# Side-chain changes at an antibody interface with a cupin domain

The target is a quercetin 2,3-dioxygenase C-terminal cupin domain-containing protein from Gammaproteobacteria, and the sequence used may represent a single domain. The site comprises a strand near its N-terminus, the adjoining loops and a neighbouring hydrophobic patch.

Target sequence: MEDKQQIRVWAGERKLLPIGKSPVHYHFHCLMGEGYLRIMSSAQRQLVKQGDEFTIMVGDIATLTGKQTMLVELKN

Starting antibody Fv: VH: EVQLVESGGGLVQPGGSLRLSCAASGFTLSSYRMHWVRQAPGKGLEWVASIGKGFVLPSYADSVKGRFTISADTSKNTAYLQMNSLRAEDTAVYYCAREMEDDYSYDSYEVLVGFDYWGQGTLVTVSS VL: DIQMTQSPSSLSASVGDRVTITCRASQSIYDLVAWYQQKPGKAPKLLIYSATSLQSGVPSRFSGSRSGTDFTLTISSLQPEDFATYYCQQGFGTRQTFGQGTKVEIK

Backbone model:
């Protein structure tokens, strides 16, 4: 059985990203769809589109809000 | 035992309205995404509408948008499809179906695709 | 919208035959495909979820596979109860689409 590291965010849904204690950086890749990334340490929402990558540091809190349903890969 | 039972189908004139019900038992309806899928006589399956967990975020096929409304009632554990401005091409058996939940156990995040339970269907005939 | 092009539209086969049905997605959808069996007058029944996973209670002669955007349902040895119509479905986004269906008939 293959362990998958994929997260689905439905259009209109806001989902908390699974940031743990290790590693120091959490790398994500948007495989399909698009939505808005909000990181607690930032005042702005970032648009994330298919093909985009982004990184969240351990200790941060981040959410994705689906503009279109998203499939996002956790690459750690 | 998981069961879905549709009701409310019947004969209606073009331009008329009908409300379908999907009564769920054996699970809490609001914990799952629910769908309506229709099948015209002798034809294939066509997705019509869905409603997300907690009965939020409804979505519709272009062919029914603006005419049909999906909703649900927690106290009755029942989903609904309100169909207005009915047309001959809406003639079909209407099924309700439950979508599988994604599997997020421990370190493993899996997206699951499939409707694991379906009702028996209810026939809607739109004819003058 | 993501289109699912299913083929063939029908086929004739004998008990014991190996049957292969194919769906092609109009874009990459990863493993986000399901397969259903439907008999006349009955609701569809889930066979394969997430492209390759066998649903509980479904005989092991049914299998699913993926190669890029091509998805295949295989029945390794057709049984009398397998004469039915089969549908693929993409189920990624809020908007769902089904293939046109494949009717499997007795030869």
């Amino acid at each position: 059985m293959e362990d998958k590291q994929q997260i689905r965010v439905w259009a209109g849904e806001r989902k908390l990203l699974p940031i743990g204690k290790s590693p120091v950086h959490y790398h994500f890749h948007c495989l399909m769809g698009e939505g808005y990334l909000r990181i607690m340490s930032s005042a702005q929402r970032q648009l994330v589109k298919q093909g985009d990558e982004f990184t969240i540091m351990v200790g941060d809190i981040a959410t994705l809000t689906g503009k279109q349903t998203m499939l996002v890969e956790l690459k750690n | 035992e998981v069961q879905l039972v549709e009701s409310g189908g019947g004969l209606v004139q073009p331009g008329g309205s009908l409300r379908l019900s999907c009564a769920a038992s054996g699970f809490t309806l609001s914990s799952y995404r629910m769908h309506w899928v229709r099948q015209a006589p002798g034809k294939g399956l066509e997705w019509v509408a869905s409603i997300g967990k907690g009965f939020v975020l409804p979505s519709y096929a272009d062919s029914v948008k603006g005419r049909f409304t999906i909703s649900a009632d927690t106290s009755k554990n029942t989903a609904y499809l309100q169909m207005n401005s009915l047309r001959a091409e809406d003639t079909a058996v209407y099924y309700c179906a439950r979508e599988m939940e994604d599997d997020y156990s421990y370190d493993s995040y899996e997206v699951l695709v499939g409707f694991d339970y379906w009702g028996q269907g209810t026939l809607v005939t739109v004819s003058s | 919208d993501i289109q699912m092009t299913q083929s063939p539209s029908s086929l004739s086969a004998s008990v014991g035959d190996r049957v292969t049905i194919t769906c092609r997605a109009s874009q990459s959808i990863y493993d986000l495909v399901a397969w259903y069996q439907q008999k006349p007058g009955k609701a569809p029944k889930l066979l394969i979820y997430s492209a390759t996973s066998l649903q509980s209670g479904v005989p092991s002669r049914f299998s699913g596979s993926r190669s890029g955007t091509d998805f295949t349902l295989t029945i390794s040895s057709l049984q009398p109860e397998d004469f039915a119509t089969y549908y693929c479905q993409q189920g990624f986004g809020t908007r769902q689409t089904f293939g046109q269906g494949t009717k499997v008939e007795i030869k």

Residues are numbered sequentially along each chain, not by an antibody scheme. All structures and changes in binding described here are predictions, not measurements.

In the starting model, the third heavy-chain loop, CDR-H3, runs along target K4 to R8, while the light chain covers target L31, M32 and L71. Each candidate is compared with the incumbent, the best design so far, from which it is made.

## 1. Heavy-chain D107Y

With heavy-chain D107Y, predicted binding is much weaker. The aspartate, in CDR-H3, hydrogen-bonds through its backbone to target Q5, whereas the variant cannot be placed reliably on the target. Tyrosine could offer the same backbone bond, so the contacts do not explain the loss. The starting design stays.

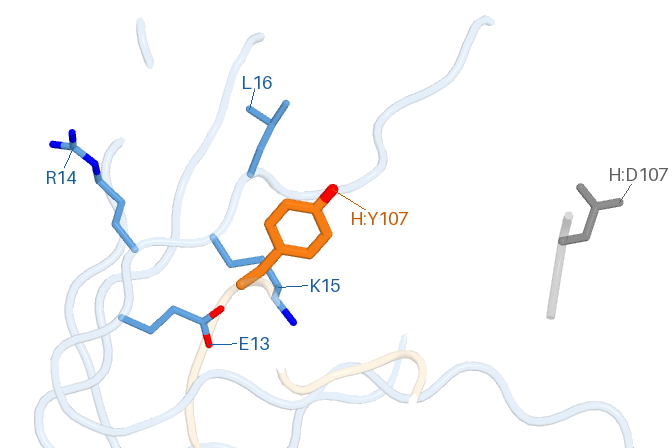
Heavy-chain D107Y is overlaid on the earlier pose near target E13 to L16, with the old side chain gray, the new one orange and target residues blue. Each close-up shows one of several predicted models, with close polar atoms joined by dashes; the description keeps to bonds found in a majority of the models.

## 2. Light-chain D31N

Light-chain D31N is computed to be favorable and is carried forward. In CDR-L1, the aspartate has no lasting partner, but asparagine rests against target D3. Salt bridges also appear between light-chain R66 and target D3, and between heavy-chain E110 and target K4. Removing a negative charge plausibly lets the acidic D3 approach.

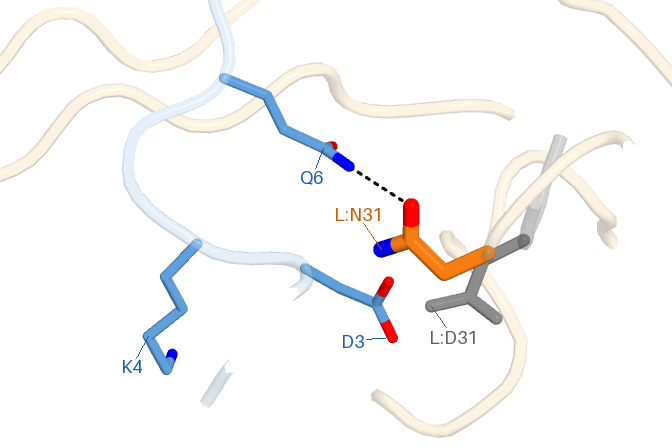
Light-chain D31N is shown with target D3, K4 and Q6.

## 3. Heavy-chain Y104S and Y109H, light-chain S28I

Combining heavy-chain Y104S and Y109H with light-chain S28I lowers predicted affinity, and the candidate is dropped. Heavy-chain Y104 lies against target I7 and bonds to the R8 backbone; serine does neither. Heavy-chain Y109 pairs with the target backbone at Q5 and Q6 and contacts I7, P18 and L74, while histidine only grazes Q5 and Q6. Light-chain position 28 remains peripheral, so the missing tyrosines are the likelier cause, though neither is tested alone.

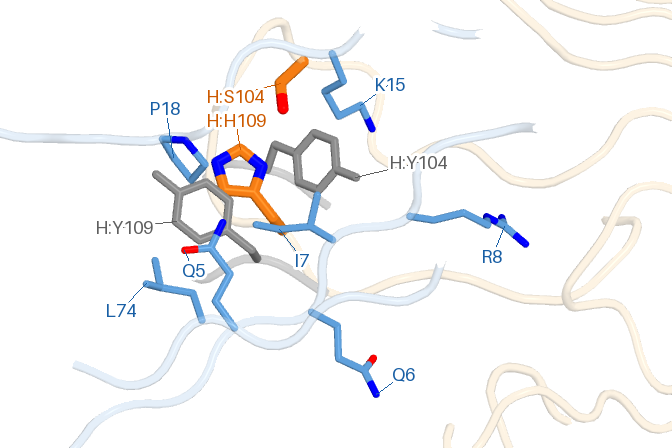
Heavy-chain Y109H and Y104S are shown with target Q5 to R8, P18 and L74.

## 4. Light-chain F92Y

Light-chain F92Y is predicted to destabilize the complex greatly and is rejected. This CDR-L3 phenylalanine sits among target R8, M32, T69, M70 and L71, with its backbone bonded to R8. The tyrosine variant has no dependable binding geometry. The site may lack either room or a polar partner for the added hydroxyl.

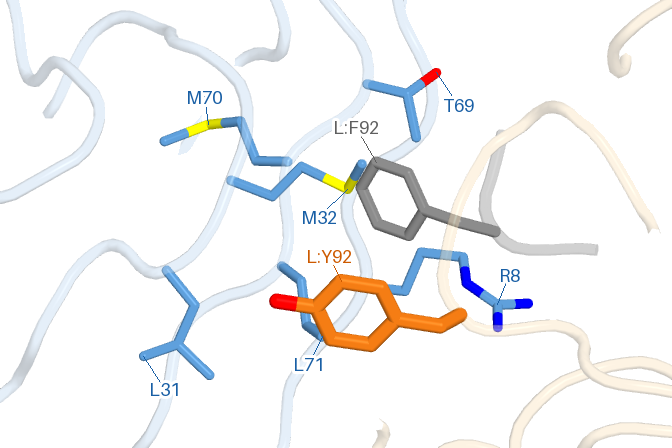
Light-chain F92Y is shown among target R8, M32 and T69 to L71.

## 5. Heavy-chain E99D

Computed binding goes down with heavy-chain E99D, so glutamate stays. From CDR-H3 it forms a salt bridge with target R8 and lies against W10. Aspartate keeps the charge but holds neither contact, probably because it is one methylene shorter. Heavy-chain E101 picks up a bridge to target R8, but heavy-chain D102 and Y104 lose their bonds to it.

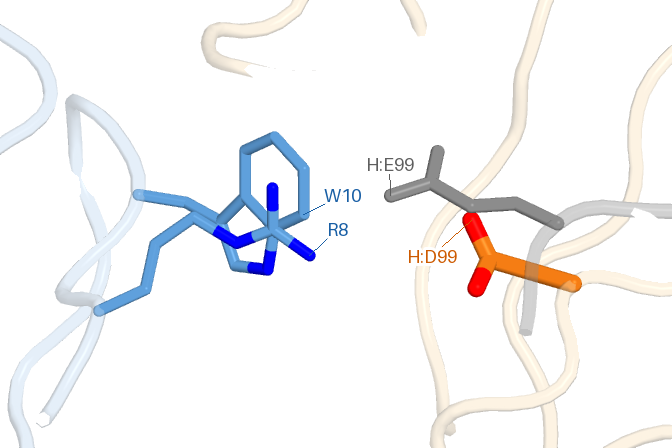
Heavy-chain E99D is shown beside target R8 and W10.

## 6. Light-chain Y30P and L32P

Light-chain Y30P and L32P together are computed to be highly unfavorable and are discarded. The tyrosine covers target L31, M32 and L71, and the leucine brushes the same patch. No convincing complex emerges with the prolines, which remove an aromatic surface and may also distort CDR-L1.

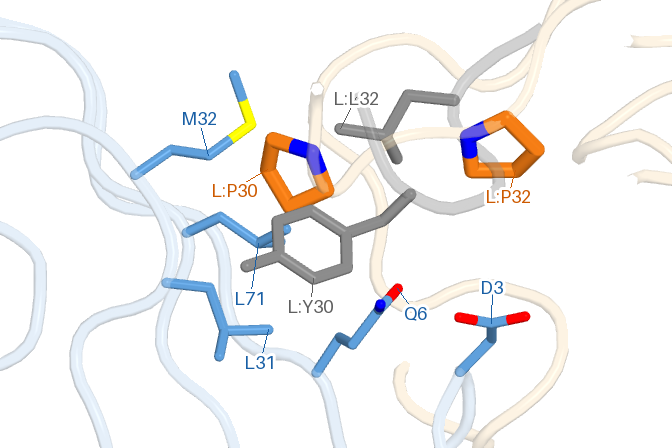
Light-chain Y30P and L32P are overlaid on the earlier pose near target L31, M32 and L71.

## 7. Light-chain F92I

Predicted affinity is far lower with light-chain F92I, and the incumbent stands. The phenylalanine's contacts around target M32 and L71 give way to an uncertain placement. Isoleucine is hydrophobic but branched, suggesting that the flat ring's shape matters as well as its nonpolar character.

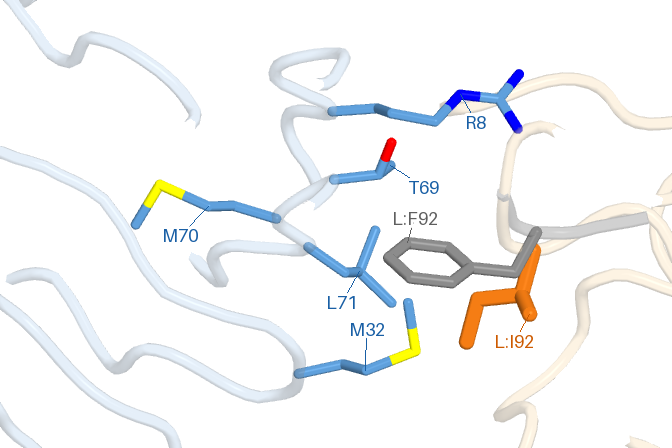
Light-chain F92I is shown with target R8, M32 and T69 to L71.

## 8. Heavy-chain V111F, light-chain Y30L and G91Q

Heavy-chain V111F with light-chain Y30L and G91Q sends computed binding sharply down, and none is kept. In the incumbent, the valine fits against target Q6, R8 and L71, the tyrosine covers the hydrophobic patch, and the glycine backbone bonds to target R8. The candidate has no well-defined complex. Crowding near R8 and loss of the tyrosine ring are both possible causes.

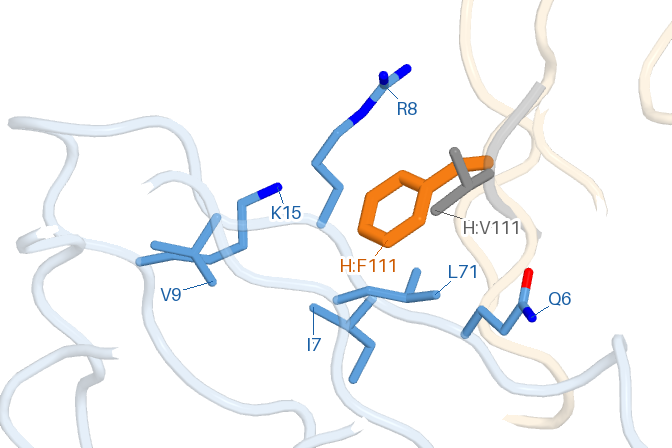
Heavy-chain V111F is overlaid on the earlier pose near target Q6 to V9 and L71.

## 9. Heavy-chain R33F and Y109R, light-chain I29L

Predicted binding is much weaker with heavy-chain R33F and Y109R plus light-chain I29L, leaving the incumbent in place. The original CDR-H1 arginine lies against target W10, the tyrosine spans target Q5, I7, P18 and L74, and the isoleucine skims target M32. Two packing sites are altered at once, and without a reliable model of the complex the loss cannot be apportioned.

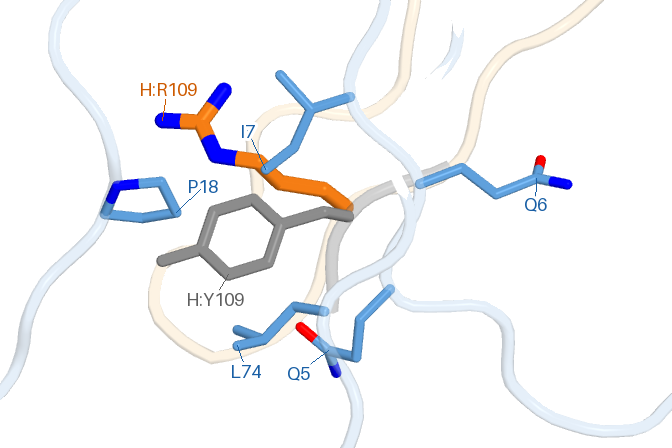
Heavy-chain Y109R is shown with target Q5 to I7, P18 and L74.

## 10. Heavy-chain D107Y and E110K

Heavy-chain D107Y and E110K are predicted to stabilize the complex, and both enter the incumbent. Position 107 trades its backbone bond to target Q5 for a hydrogen bond to the target K21 backbone. Position 110 gives up its salt bridge with target K4 and only grazes Q6, while light-chain T94 gains contact with target W10.

D107Y alone is strongly unfavorable in the prediction for candidate 1, so its effect appears to depend on context. That context now differs by both heavy-chain E110K and light-chain D31N.

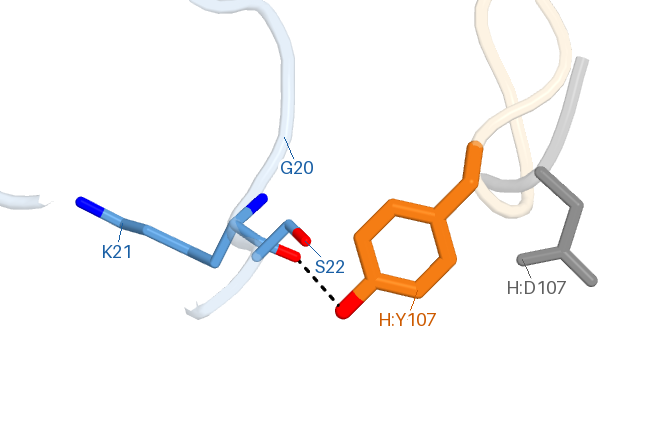
Heavy-chain D107Y is shown beside target G20, K21 and S22.

## 11. Heavy-chain E99R, Y104R and V113P

The heavy-chain changes E99R, Y104R and V113P are computed to be unfavorable and are set aside. Arginine at 99 still meets target W10, but puts a positive charge beside R8 where a salt bridge had been. Arginine at 104 loses the tyrosine's contacts with target I7, R8 and I19, and proline loses a marginal one with R8. Repulsion and lost packing probably both contribute.

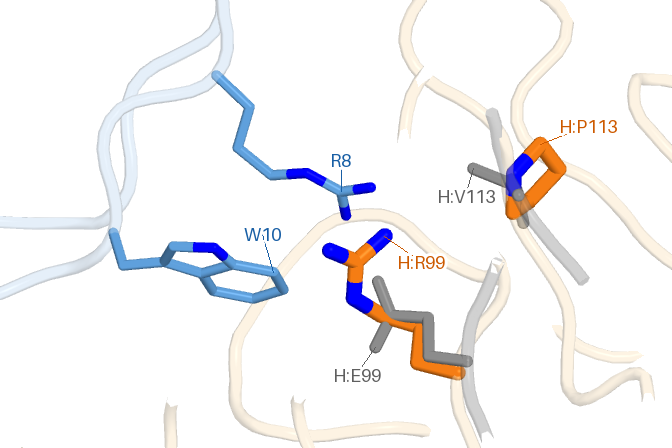
Heavy-chain E99R and V113P are shown with target R8 and W10.

## 12. Light-chain T94D

Light-chain T94D leaves predicted affinity essentially unchanged and is not adopted. Threonine in CDR-L3 leans on target W10, whereas aspartate hydrogen-bonds to target T69. One interaction seems to compensate for the other.

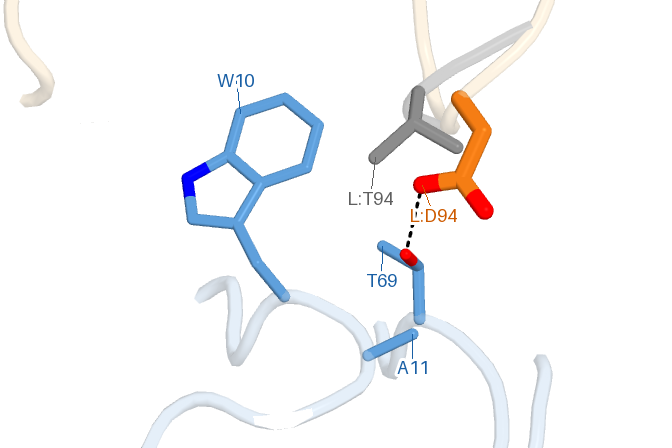
Light-chain T94D is shown near target W10, A11 and T69.

## 13. Heavy-chain D102N, light-chain F92E

Computed binding goes down steeply with heavy-chain D102N and light-chain F92E, and neither is retained. The first removes a charge that pairs with target R8; the second puts a carboxylate where a ring meets target M32, M70 and L71. Either could be costly, and the modelled complex is too uncertain to distinguish them.

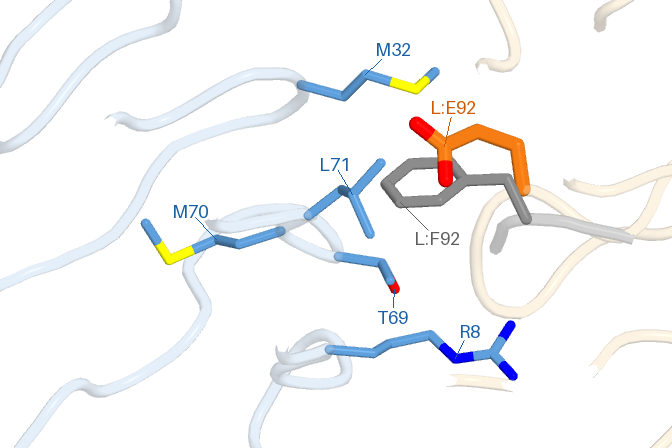
Light-chain F92E is overlaid on the earlier pose among target R8, M32 and T69 to L71.

## 14. Light-chain S28N and Y30F

With light-chain S28N and Y30F, predicted binding is about the same, so the incumbent remains. Position 28 still only brushes target M32, and phenylalanine covers target L31, M32 and L71 as tyrosine does, although heavy-chain V111 loses contact with L71. The ring at light-chain position 30 thus appears more important than its hydroxyl.

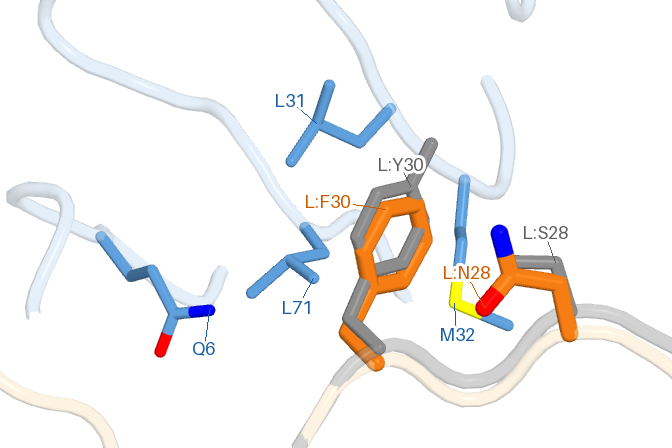
Light-chain Y30F and S28N are shown with target Q6, L31, M32 and L71.

## 15. Light-chain F92N

Light-chain F92N is predicted to destabilize the complex, and phenylalanine stays. Asparagine keeps contact with target M32 but loses T69, M70, L71 and the backbone bond to R8. A small polar group presumably cannot fill the ring's place. The contacts do not explain why it costs less than tyrosine or isoleucine, which are tested on an earlier incumbent.

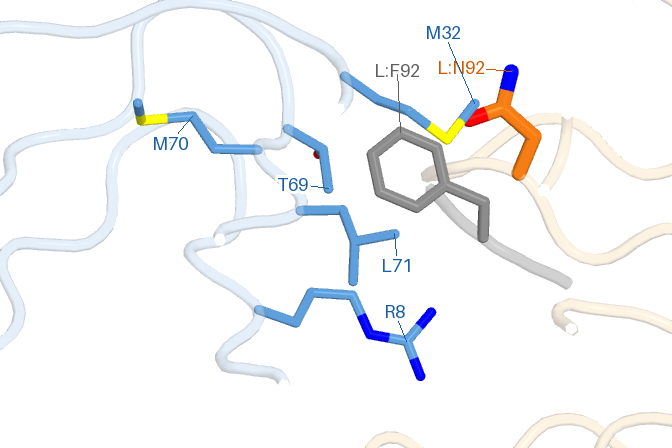
Light-chain F92N is shown with target R8, M32 and T69 to L71.

## 16. Heavy-chain Y107D, light-chain N31D

Predicted affinity is lower when heavy-chain Y107D and light-chain N31D restore two starting residues, so the reversal is dropped. Heavy-chain position 107 switches from target K21 back to Q5, and heavy-chain Y109 loses contact with target L74. Light-chain position 31 bonds to target Q6 either way. Heavy-chain E110K, the only change left, appears insufficient by itself to match the incumbent.

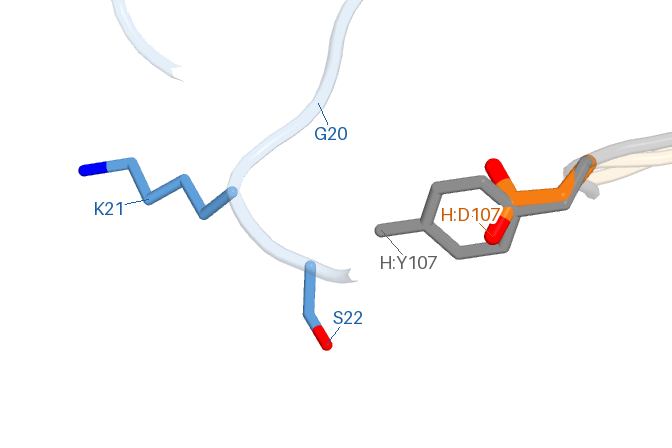
Heavy-chain Y107D is shown near target G20, K21 and S22.

## 17. Heavy-chain S108H, light-chain I29L and R95P

Computed binding goes up with heavy-chain S108H and light-chain I29L and R95P, and all three are carried forward. Where serine only skims target Q5, histidine bonds to it through its backbone. Heavy-chain K110 gains backbone pairing with target Q6, and heavy-chain Y104 shifts its hydrogen bond from target R8 to L16 while meeting K15.

Light-chain position 29 stays marginal and position 95 has no lasting target contact, though either could act through loop shape. Better alignment of CDR-H3 with the target strand is a plausible explanation, but no single change can be credited.

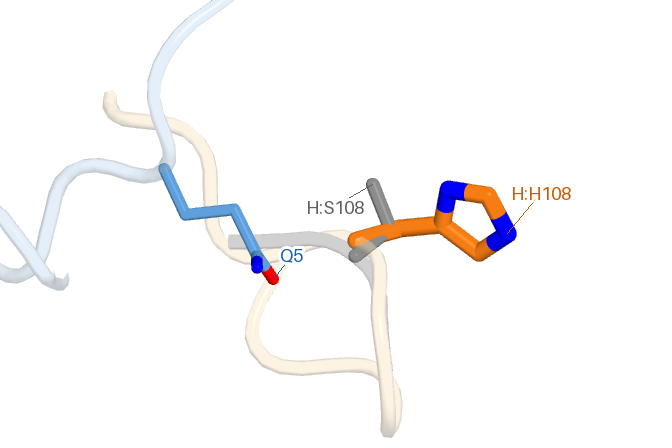
Heavy-chain S108H is shown beside target Q5.

## 18. Heavy-chain L57R, light-chain N31Y

Predicted binding is weaker with heavy-chain L57R and light-chain N31Y, and the pair is rejected. In CDR-H2, arginine contacts target G12 and E13 as leucine does, without gaining a salt bridge. Tyrosine loses the asparagine's hydrogen bond to target Q6, and heavy-chain K110 also loses its pairing there. This points tentatively to the light-chain change.

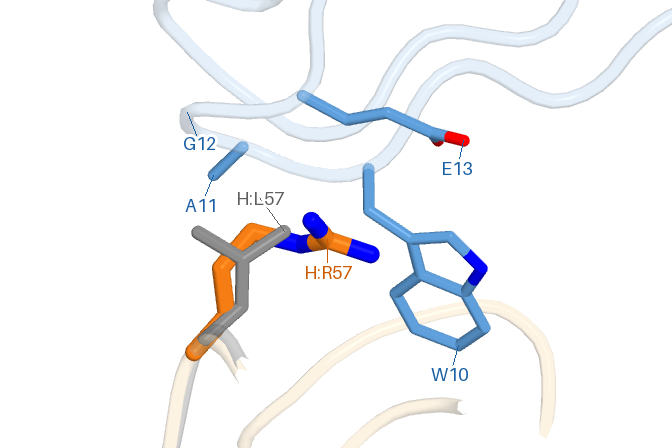
Heavy-chain L57R is shown with target W10 to E13.

## The resulting design and what the target favors

The best design is candidate 17, carrying heavy-chain D107Y, S108H and E110K and light-chain I29L, D31N and R95P. Its predicted binding is much stronger than that of the starting design, and its interface is modelled with moderate confidence.

Final sequence: VH: EVQLVESGGGLVQPGGSLRLSCAASGFTLSSYRMHWVRQAPGKGLEWVASIGKGFVLPSYADSVKGRFTISADTSKNTAYLQMNSLRAEDTAVYYCAREMEDDYSYYHYKVLVGFDYWGQGTLVTVSS VL: DIQMTQSPSSLSASVGDRVTITCRASQSLYNLVAWYQQKPGKAPKLLIYSATSLQSGVPSRFSGSRSGTDFTLTISSLQPEDFATYYCQQGFGTPQTFGQGTKVEIK

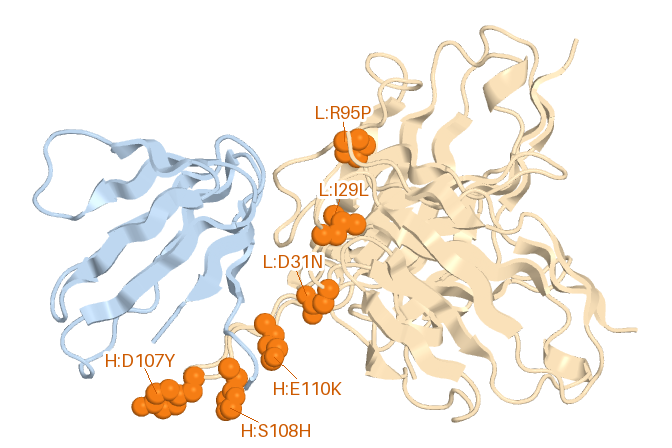
The final complex is shown with the target pale blue, the binder pale orange and side chains that differ from the start as orange spheres.

The predictions favor acidic partners for target R8: glutamate at heavy-chain 99, apparently for its reach, supported by heavy-chain D102. They favor aromatic cover for the patch around target M32 and L71, with phenylalanine at light-chain 92 and tyrosine or phenylalanine at light-chain 30.

Along target Q5 and Q6, the preferred model has backbone bonds from heavy-chain positions 108 to 111, with tyrosines at 104 and 109 packing around target I7. A neutral amide suits light-chain 31, while tyrosine at heavy-chain 107 is favored only in combination.

The predictions argue against replacing light-chain F92 or shortening heavy-chain E99. On the less direct evidence of combined changes, they also disfavor positive charge beside target R8, added bulk at heavy-chain 111 and light-chain 91, prolines in CDR-L1, and loss of heavy-chain Y104 and Y109.